Swapping residues in a nanobody against ribosomal protein uS10c

Our target is small ribosomal subunit protein uS10c: MKIRLQIKAYDYRLMNQVCDKICSIVTLTNANLKGPVPLPTRRKIYCVLRSPHVNKDAREHFEIKTYKRLIDIQNSSLQTIDSLKQLNLPAGIDLCVNFI

Our starting binder is this nanobody, numbered sequentially along its chain: QVQLVESGGGLVQPGGSLRLSCAASGSIISDYNMGWYRQAPGKQRELVAHISTYGETDYADSVKGRFTISRDNAKNTVYLQMNSLKPEDTAVYYCNELDFYLNSRGPRPNGGFDSWGQGTQVTVSS

Modelled complex:
Amino acid sequence: MKIRLQIKAYDYRLMNQVCDKICSIVTLTNANLKGPVPLPTRRKIYCVLRSPHVNKDAREHFEIKTYKRLIDIQNSSLQTIDSLKQLNLPAGIDLCVNFI
Amino acid sequence: QVQLVESGGGLVQPGGSLRLSCAASGSIISDYNMGWYRQAPGKQRELVAHISTYGETDYADSVKGRFTISRDNAKNTVYLQMNSLKPEDTAVYYCNELDFYLNSRGPRPNGGFDSWGQGTQVTVSS
């Protein structure tokens, strides 16, 4: 049974921690891991004027990055899936699990 | 918005057979990987059988050779044929999607199947 994991995170360190936990689960349940494959980072840039009198060149902007990774698991078992469901994720991580 | 209605349960003797049905409304089940789950009193819900969008099936070891999952896409229905029933098969049986989201709040189905049906009681007693 093949499953596809899509991971979204706002923090690169959290992303790495979750990927490490997933790799551990895959190893303990004798499944085969393919990936992780980095996906394009989503960037949203917001321009905010500091006052109504600033000129265009004095604009302030900030960036929100959403990191994405894709992991495929081959030869997964029901035990693999149960272990993934029991995984405790920190806030700021979203994991989507699709069976392929 | 999606509704899943399980039926076909009942009281049977050990070695008996039942056929469970799961009718779906508000969604087309052929687009999703579907599974049958069961929950015995005081225990966690467990996956016993599943069927992919392409018709591939798999089973928990405890039911292999006795249970058969199938679907009828024209009727928007998933079935579980249960043969050679044992007292340990006694549980409430549910159907739902396999795919799920996971975040800090825990796992949830992702195809609009975020509610469980009422289930259908299967009781095997000697």
């Amino acid at each position: 049974m093949k499953i596809r994991l899509q991971i979204k995170a706002y923090d690169y360190r959290l992303m790495n921690q979750v990927c490490d936990k997933i790799c551990s689960i895959v190893t303990l349940t004798n499944a085969n891991l393919k990936g992780p494959v980095p996906l394009p980072t989503r960037r949203k840039i917001y321009c905010v004027l500091r006052s109504p009198h600033v000129n265009k060149d004095a604009r302030e902007h900030f960036e929100i990055k959403t990191y994405k990774r894709l992991i495929d698991i081959q030869n997964s078992s029901l035990q693999t899936i149960d272990s993934l469901k029991q995984l405790n994720l920190p806030a700021g991580i979203d994991l989507c699990v699709n069976f392929i | 918005q999606v509704q899943l209605v399980e039926s076909g349960g009942g009281l049977v003797q050990p070695g008996g057979s039942l056929r469970l049905s799961c009718a779906a409304s508000g969604s087309i089940i052929s687009d999703y990987n579907m599974g049958w789950y069961r929950q015995a009193p005081g225990k966690q819900r467990e996956l016993v059988a599943h069927i992919s969008t392409y018709g591939e099936t798999d089973y928990a070891d405890s039911v292999k050779g006795r249970f058969t999952i199938s679907r009828d896409n024209a009727k928007n229905t998933v079935y579980l044929q249960m043969n050679s029933l044992k007292p340990e098969d006694t549980a409430v049986y549910y159907c739902n999607e396999l795919d799920f989201y996971l975040n800090s709040r825990g796992p949830r189905p992702n195809g609009g199947f975020d509610s469980w049906g009422q289930g259908t009681q299967v009781t095997v007693s000697s």

Every structure and binding outcome here is predicted by a model rather than measured.

Trial 1. Under the binder swaps Y101W, L102M and N110G, all in CDR3, predicted binding is about the same. Trp101 rests against the target's Cys96, as tyrosine does. Met102 keeps leucine's contacts with the target's Leu89 and Leu95, including a backbone hydrogen bond to the latter, and also reaches Leu84 and Lys85. Position 110 makes no lasting contact either way. Like replaces like at the interface, and the starting design remains the current lead.

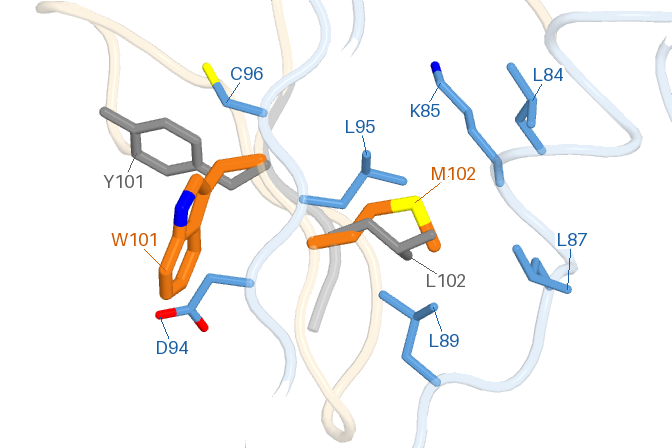
L102M and Y101W near the target's Leu89, Leu95 and Cys96, with old side chains gray, new ones orange and target residues blue. Only one of the repeated predictions is pictured each time, with dashes for its possible hydrogen bonds; the text counts only contacts that most of the models share.

Trial 2. When L98E and F100W enter the current lead's CDR3, predicted binding declines sharply. In the lead, Leu98 lies against the target's Phe99, while Phe100 touches Lys85 and Val97 and pairs its backbone with Val97. The variant cannot be placed reliably, so we can only infer a cause: a charge beside the target's aromatic ring, or a bulkier ring at 100. We keep neither swap.

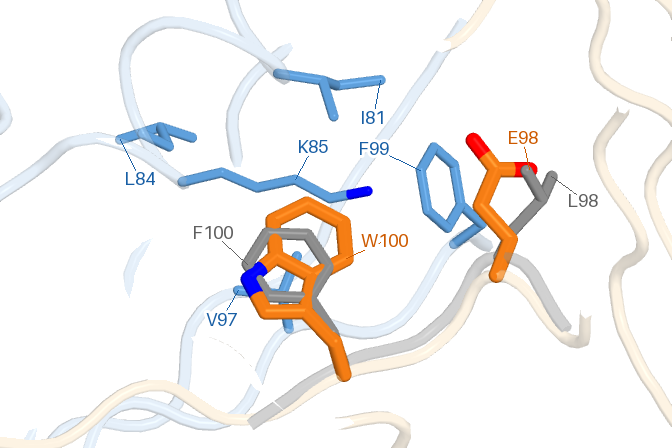
F100W and L98E with the target's Lys85, Val97 and Phe99.

Trial 3. The mutant carrying L98V, F100R and N103V is predicted to be strongly affinity-reducing, and its position on the target is uncertain. Valine shortens the side chain that meets the target's Phe99. Arginine puts a positive charge where Phe100 meets the target's Val97 and Lys85, plausibly a poor match for both. Asn103, also in CDR3, only grazes the target to begin with. The lead stays.

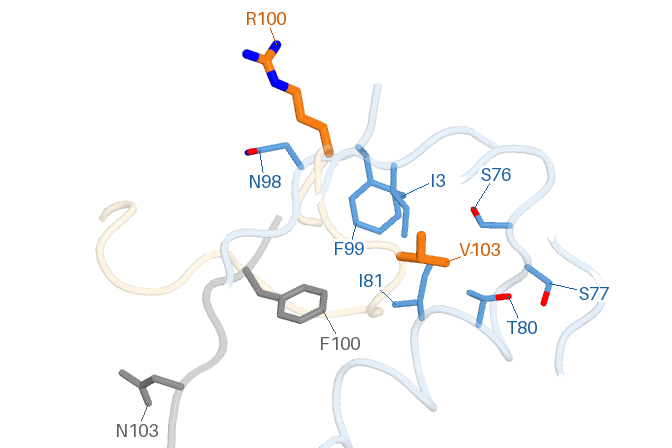
F100R and N103V overlaid on the earlier design's pose, with the target's Ile81, Asn98 and Phe99.

Trial 4. After H50Y, D99T and S104W, the binder is expected to bind far more loosely, with no dependable bound arrangement. In the lead, His50 of CDR2 touches the target's Met1. In CDR3, Asp99 hydrogen-bonds to the target's Asn98 and the backbone of Phe99, and little Ser104 sits against Ala91. Threonine may not reproduce those bonds, and the larger rings may not fit. We discard all three.

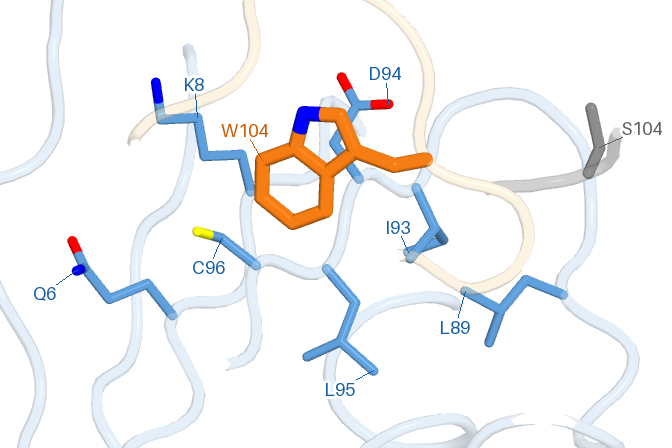
S104W overlaid on the earlier design's pose, with the target's Leu89, Ile93 and Asp94.

Trial 5. Per the model, combining L98V, D99N and N103R probably lowers predicted affinity a great deal, and no convincing complex emerges. Asparagine is aspartate's size, but trades a hydrogen-bond-accepting oxygen for a donor group, which could upset the bonds to the target's Asn98 and Phe99. Yet the binder's Leu98 is also shortened again and its Asn103 enlarged, so we cannot assign blame. The lead is unchanged.

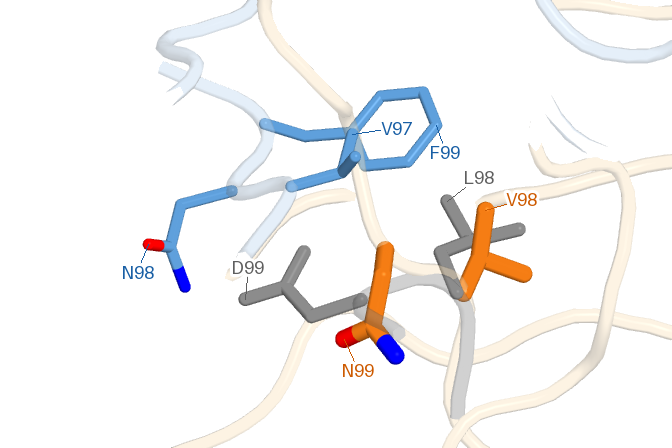
D99N and L98V overlaid on the earlier design's pose, with the target's Val97, Asn98 and Phe99.

Trial 6. Under N33P and F100Y, predicted binding is much worse, and the binder's placement is unresolved. Asn33, in CDR1, hydrogen-bonds to the backbone of the target's Phe99; proline cannot do that and also constrains the loop. Tyrosine adds just a hydroxyl at 100, but that might be unwelcome near the target's Val97. Neither goes forward.

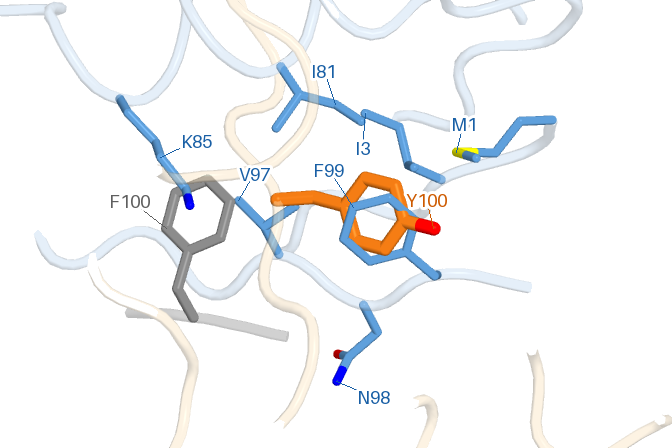
F100Y overlaid on the earlier design's pose, with the target's Ile81, Lys85 and Val97.

Trial 7. When N33V, N103S and N110Y are introduced, predicted binding holds steady. Val33 gives up the hydrogen bond and leans on the target's Phe99 instead, so that bond looks dispensable in this combination. Ser103, like asparagine, merely brushes the target's Leu89, Ile93 and Asp94. Tyr110 picks up a contact with the target's Cys96. With no net gain, we stay with the starting design.

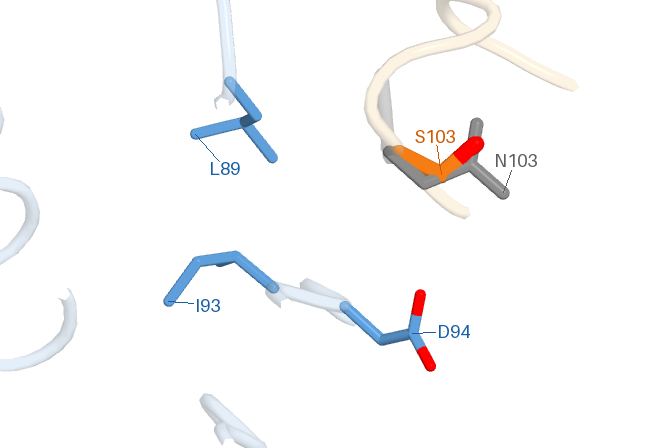
N103S beside the target's Leu89, Ile93 and Asp94.

Trial 8. The mutant with Y59F, F100A and L102F comes out as strongly affinity-reducing in the prediction, with no trustworthy docked structure. Tyr59, in CDR2, has no persistent target contact, so suspicion falls on CDR3. Alanine removes the ring that meets the target's Lys85 and Val97, while phenylalanine may crowd its Leu89 and Leu95. We keep the lead.

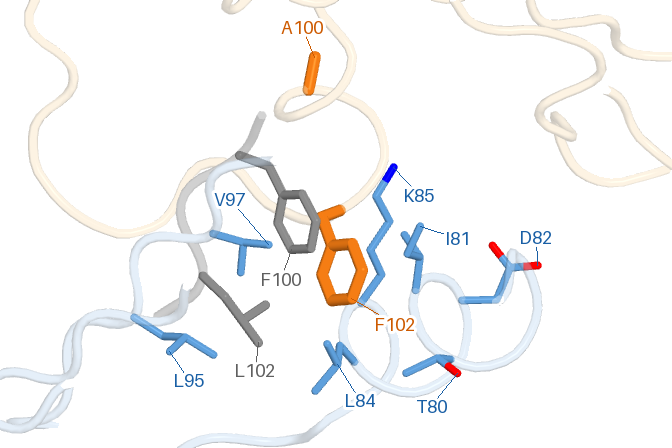
L102F and F100A overlaid on the earlier design's pose, with the target's Lys85, Leu95 and Val97.

Trial 9. After Y59F, F100N and S104G, the binder is expected to bind much more loosely, again without a settled position. Asparagine offers a small polar group where the target's Val97 had a hydrophobic partner, and glycine removes the side chain touching its Ala91. We drop these swaps. Every variant replacing Phe100 has fared badly, which suggests that it matters, although it is never changed alone.

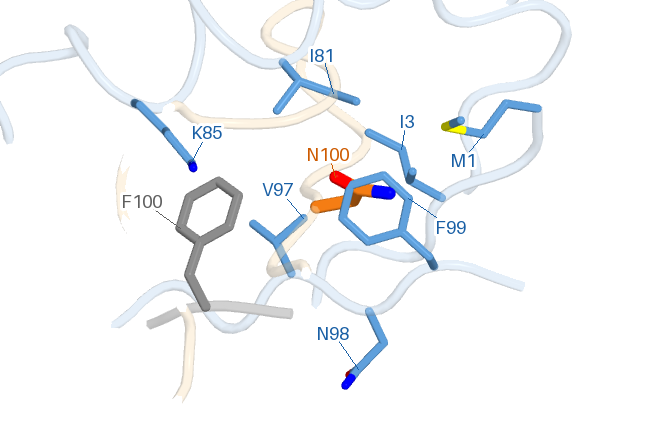
F100N overlaid on the earlier design's pose, with the target's Ile81, Lys85 and Val97.

Trial 10. Per the model, N33S with H50Y and L102P probably lowers affinity severely, leaving the complex ill-defined. The binder's Leu102 pairs its backbone with the target's Leu95, on a strand, and proline lacks the amide hydrogen that such pairing commonly uses. That is a plausible cause, but the other swaps also alter residues touching the target's Phe99 and Met1. None is kept.

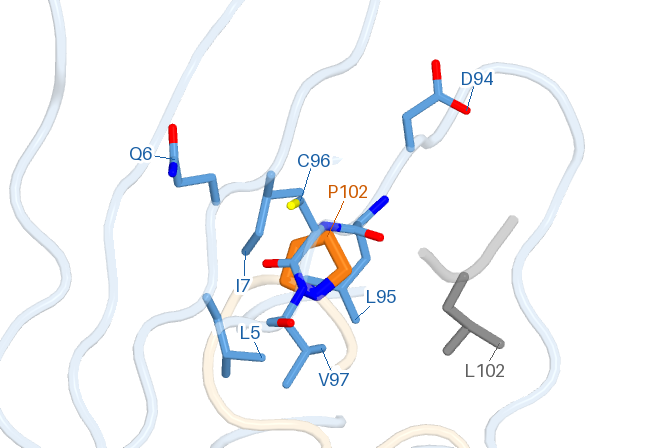
L102P overlaid on the earlier design's pose, with the target's Asp94, Leu95 and Cys96.

Trial 11. Under Y59R and N110Y, predicted binding is better. Arg59, like the tyrosine before it, makes no consistent contact. Tyr110, however, hydrogen-bonds to the target's Asn98, which the shorter asparagine does not engage. That may help, but N110Y brought no net gain in trial 7, where it touched Cys96 instead, so we cannot credit it alone. This variant becomes the current lead.

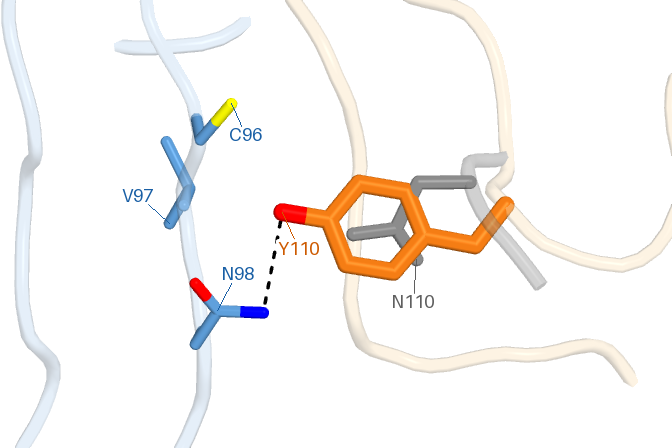
N110Y with the target's Cys96, Val97 and Asn98.

Trial 12. When L102T and Y110M go into this lead, predicted binding hardly moves. Thr102 keeps its backbone bond and contact with the target's Leu95 but loses Leu87 and Leu89. Met110 trades the hydrogen bond to the target's Asn98 for contact with Cys96, and the binder's Phe100 gains contact with the target's Leu84. Either the gains compensate or the lost contacts contribute little. We retain Leu102 and Tyr110.

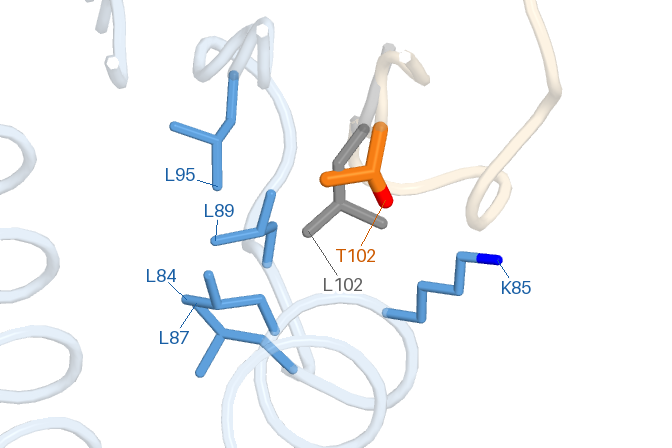
L102T with the target's Leu87, Leu89 and Leu95.

Trial 13. The mutant combining G55D in CDR2 with R108I and F113A in CDR3 is predicted to be affinity-enhancing. None of these positions holds a target contact, before or after. The differences appear in the binder's framework: Tyr37 hydrogen-bonds to the target's Lys85, Leu47 meets Ile81, and Glu46 approaches the like-charged Asp82, normally a penalty. Perhaps the binder seats itself differently, but the contacts do not tell us which swap matters. All three enter the current lead.

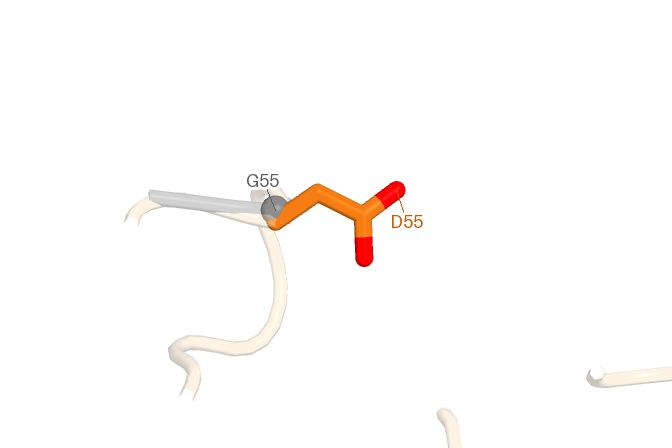
G55D with the old binder overlaid on the new pose and no target residue near enough to draw.

Trial 14. After Y32L in CDR1, Y54G in CDR2 and P107S in CDR3, the binder is predicted to bind tighter. Positions 32 and 54 have no stable contact either way, and Ser107 touches the target's Lys85 as proline does. Elsewhere, the binder's Gln44 gains a hydrogen bond to the target's Gln86, Ser52 meets Met1, and Phe100 reaches Leu84. Shedding bulky rings or a rigid proline may let the loops settle better. This is now the current lead.

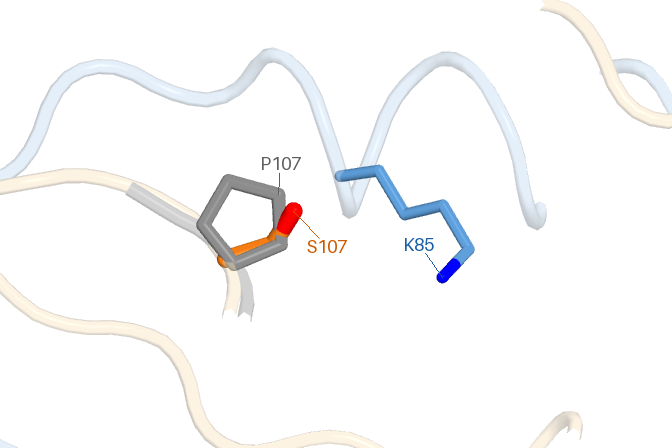
P107S beside the target's Lys85.

Trial 15. Per the model, H50W, L98W and L102W together probably lower affinity drastically, and the binder finds no well-defined seat. In the lead, His50 touches the target's Met1 and Leu78, Leu98 touches Phe99, and Leu102 nestles among Leu87, Leu89 and Leu95. These surfaces are hydrophobic, but tryptophan may simply be too large for one or more of them. The lead stands.

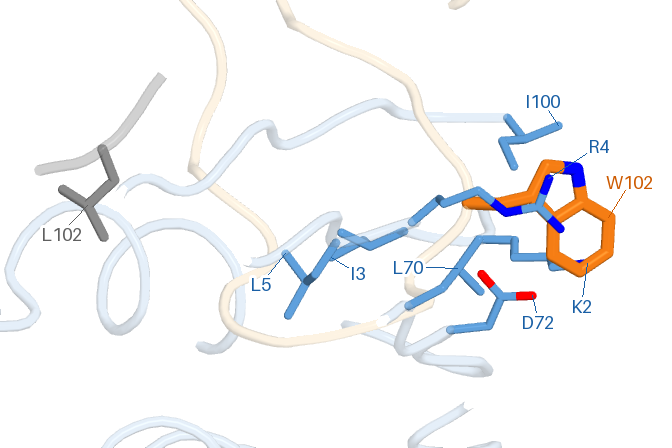
L102W overlaid on the earlier design's pose, with the target's Ile3, Arg4 and Leu5.

Trial 16. Under R59Y, L102K and N103D, predicted binding is far worse. Lys102 keeps leucine's contacts and adds hydrogen bonds to the target's backbone at Lys85 and Leu87, but it brings a charge among leucines. Asp103 sits near the target's like-charged Asp94. The binder's Tyr101 gains a hydrogen bond to that aspartate, while Ser52 loses the target's Met1. Position 59 skims the target's Leu78 either way. Poorly placed charges may outweigh the new bonds, and we keep the lead.

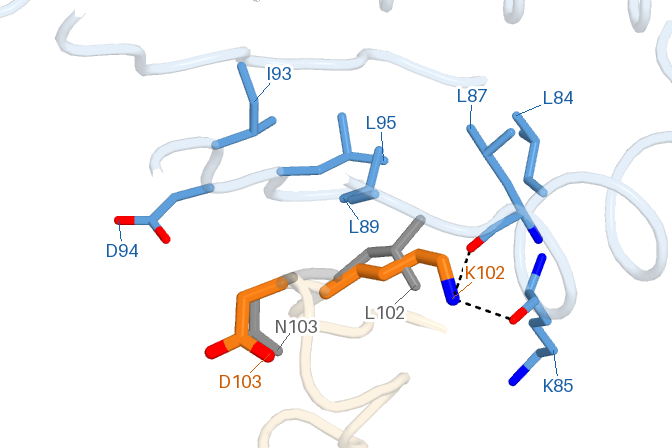
L102K and N103D with the target's Lys85, Leu87, Asp94 and Leu95.

Trial 17. When R59Y, L102V and Y110F are introduced, predicted binding falls steeply. Val102 no longer reaches the target's Leu87. Phe110 touches the target's Cys96 and Asn98 but has no hydroxyl for the hydrogen bond. Although Phe100 gains the target's Ile81, CDR2 loosens: His50 and Asp58 lose the target's Leu78, and Ser52 loses Met1. Trial 12 tolerated similar losses at 102 and 110, so CDR2 and the removal of Arg59 deserve suspicion too. Nothing is carried forward.

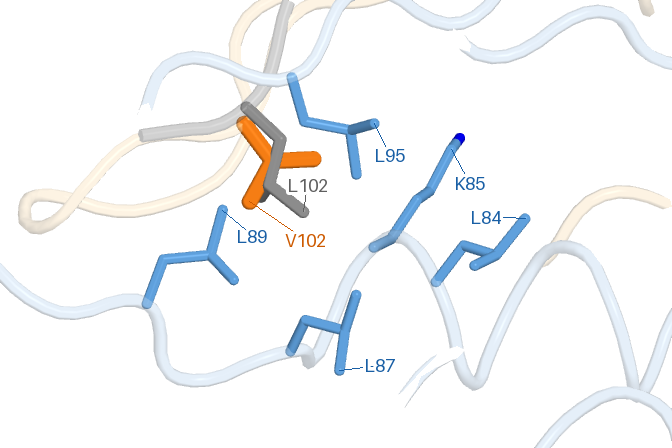
L102V with the target's Leu87, Leu89 and Leu95.

Trial 18. The mutant with Y101F and L102V is predicted to be affinity-reducing, though less severely. Phe101 still rests against the target's Cys96. Val102 keeps its backbone bond but again misses the target's Leu87, and the binder's Tyr110 loses its packing against Asn98. Since similarly sized threonine was tolerated at 102 in trial 12, the contacts do not fully explain this decline. We keep the lead.

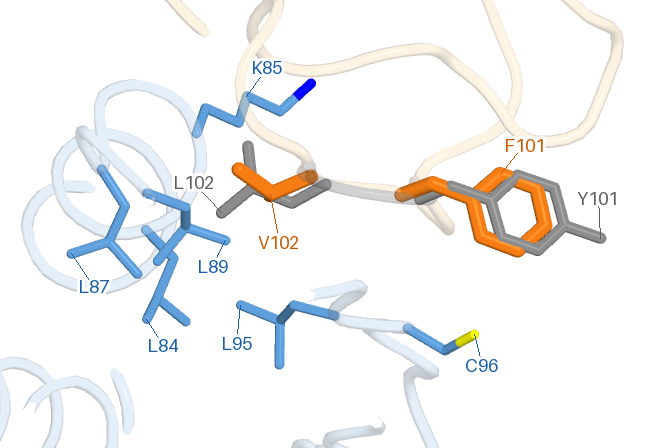
L102V and Y101F with the target's Leu87, Leu89, Leu95 and Cys96.

The best design overall comes from trial 14 and carries Y32L, Y54G, G55D, Y59R, P107S, R108I, N110Y and F113A. It is predicted to bind far better than the start, with a confidently modelled interface.

Its sequence is: QVQLVESGGGLVQPGGSLRLSCAASGSIISDLNMGWYRQAPGKQRELVAHISTGDETDRADSVKGRFTISRDNAKNTVYLQMNSLKPEDTAVYYCNELDFYLNSRGSIPYGGADSWGQGTQVTVSS

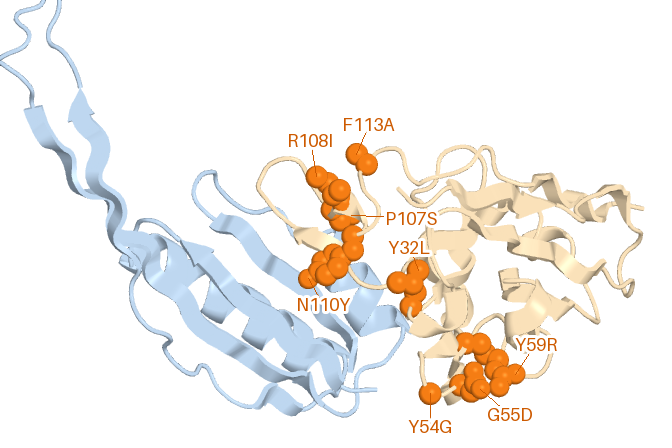
The whole final complex, with the target pale blue, the binder pale orange and side chains that differ from the start as orange spheres.

So what does this target want? The predictions favor a CDR3 running along the target's strand, with binder positions 100 and 102 pairing their backbones with Val97 and Leu95. They favor leucine at 98 against the target's Phe99, aspartate at 99 to hydrogen-bond with Asn98 and Phe99, and phenylalanine at 100 among Leu84, Lys85, Val97 and Phe99. An aromatic at 101 covers the target's Cys96. Leucine suits 102, with methionine and threonine tolerated in the combinations tried, and a small serine at 104 meets the target's Ala91.

Around that core, the predictions favor keeping the binder's His50 against the target's Met1 and Leu78, and Arg59 together with Tyr110, which reaches the target's Asn98. Framework residues Tyr37, Gln44 and Leu47 add contacts with the target's helix. Most retained swaps lie at positions with little direct contact, so the periphery looks like the place to explore.

The predictions disfavor replacing the binder's Leu98, Asp99 or Phe100, enlarging His50, placing proline, lysine, valine or a large ring at 102, and putting a negative charge beside the target's Asp94. Because every trial combines swaps, each of these preferences remains an inference.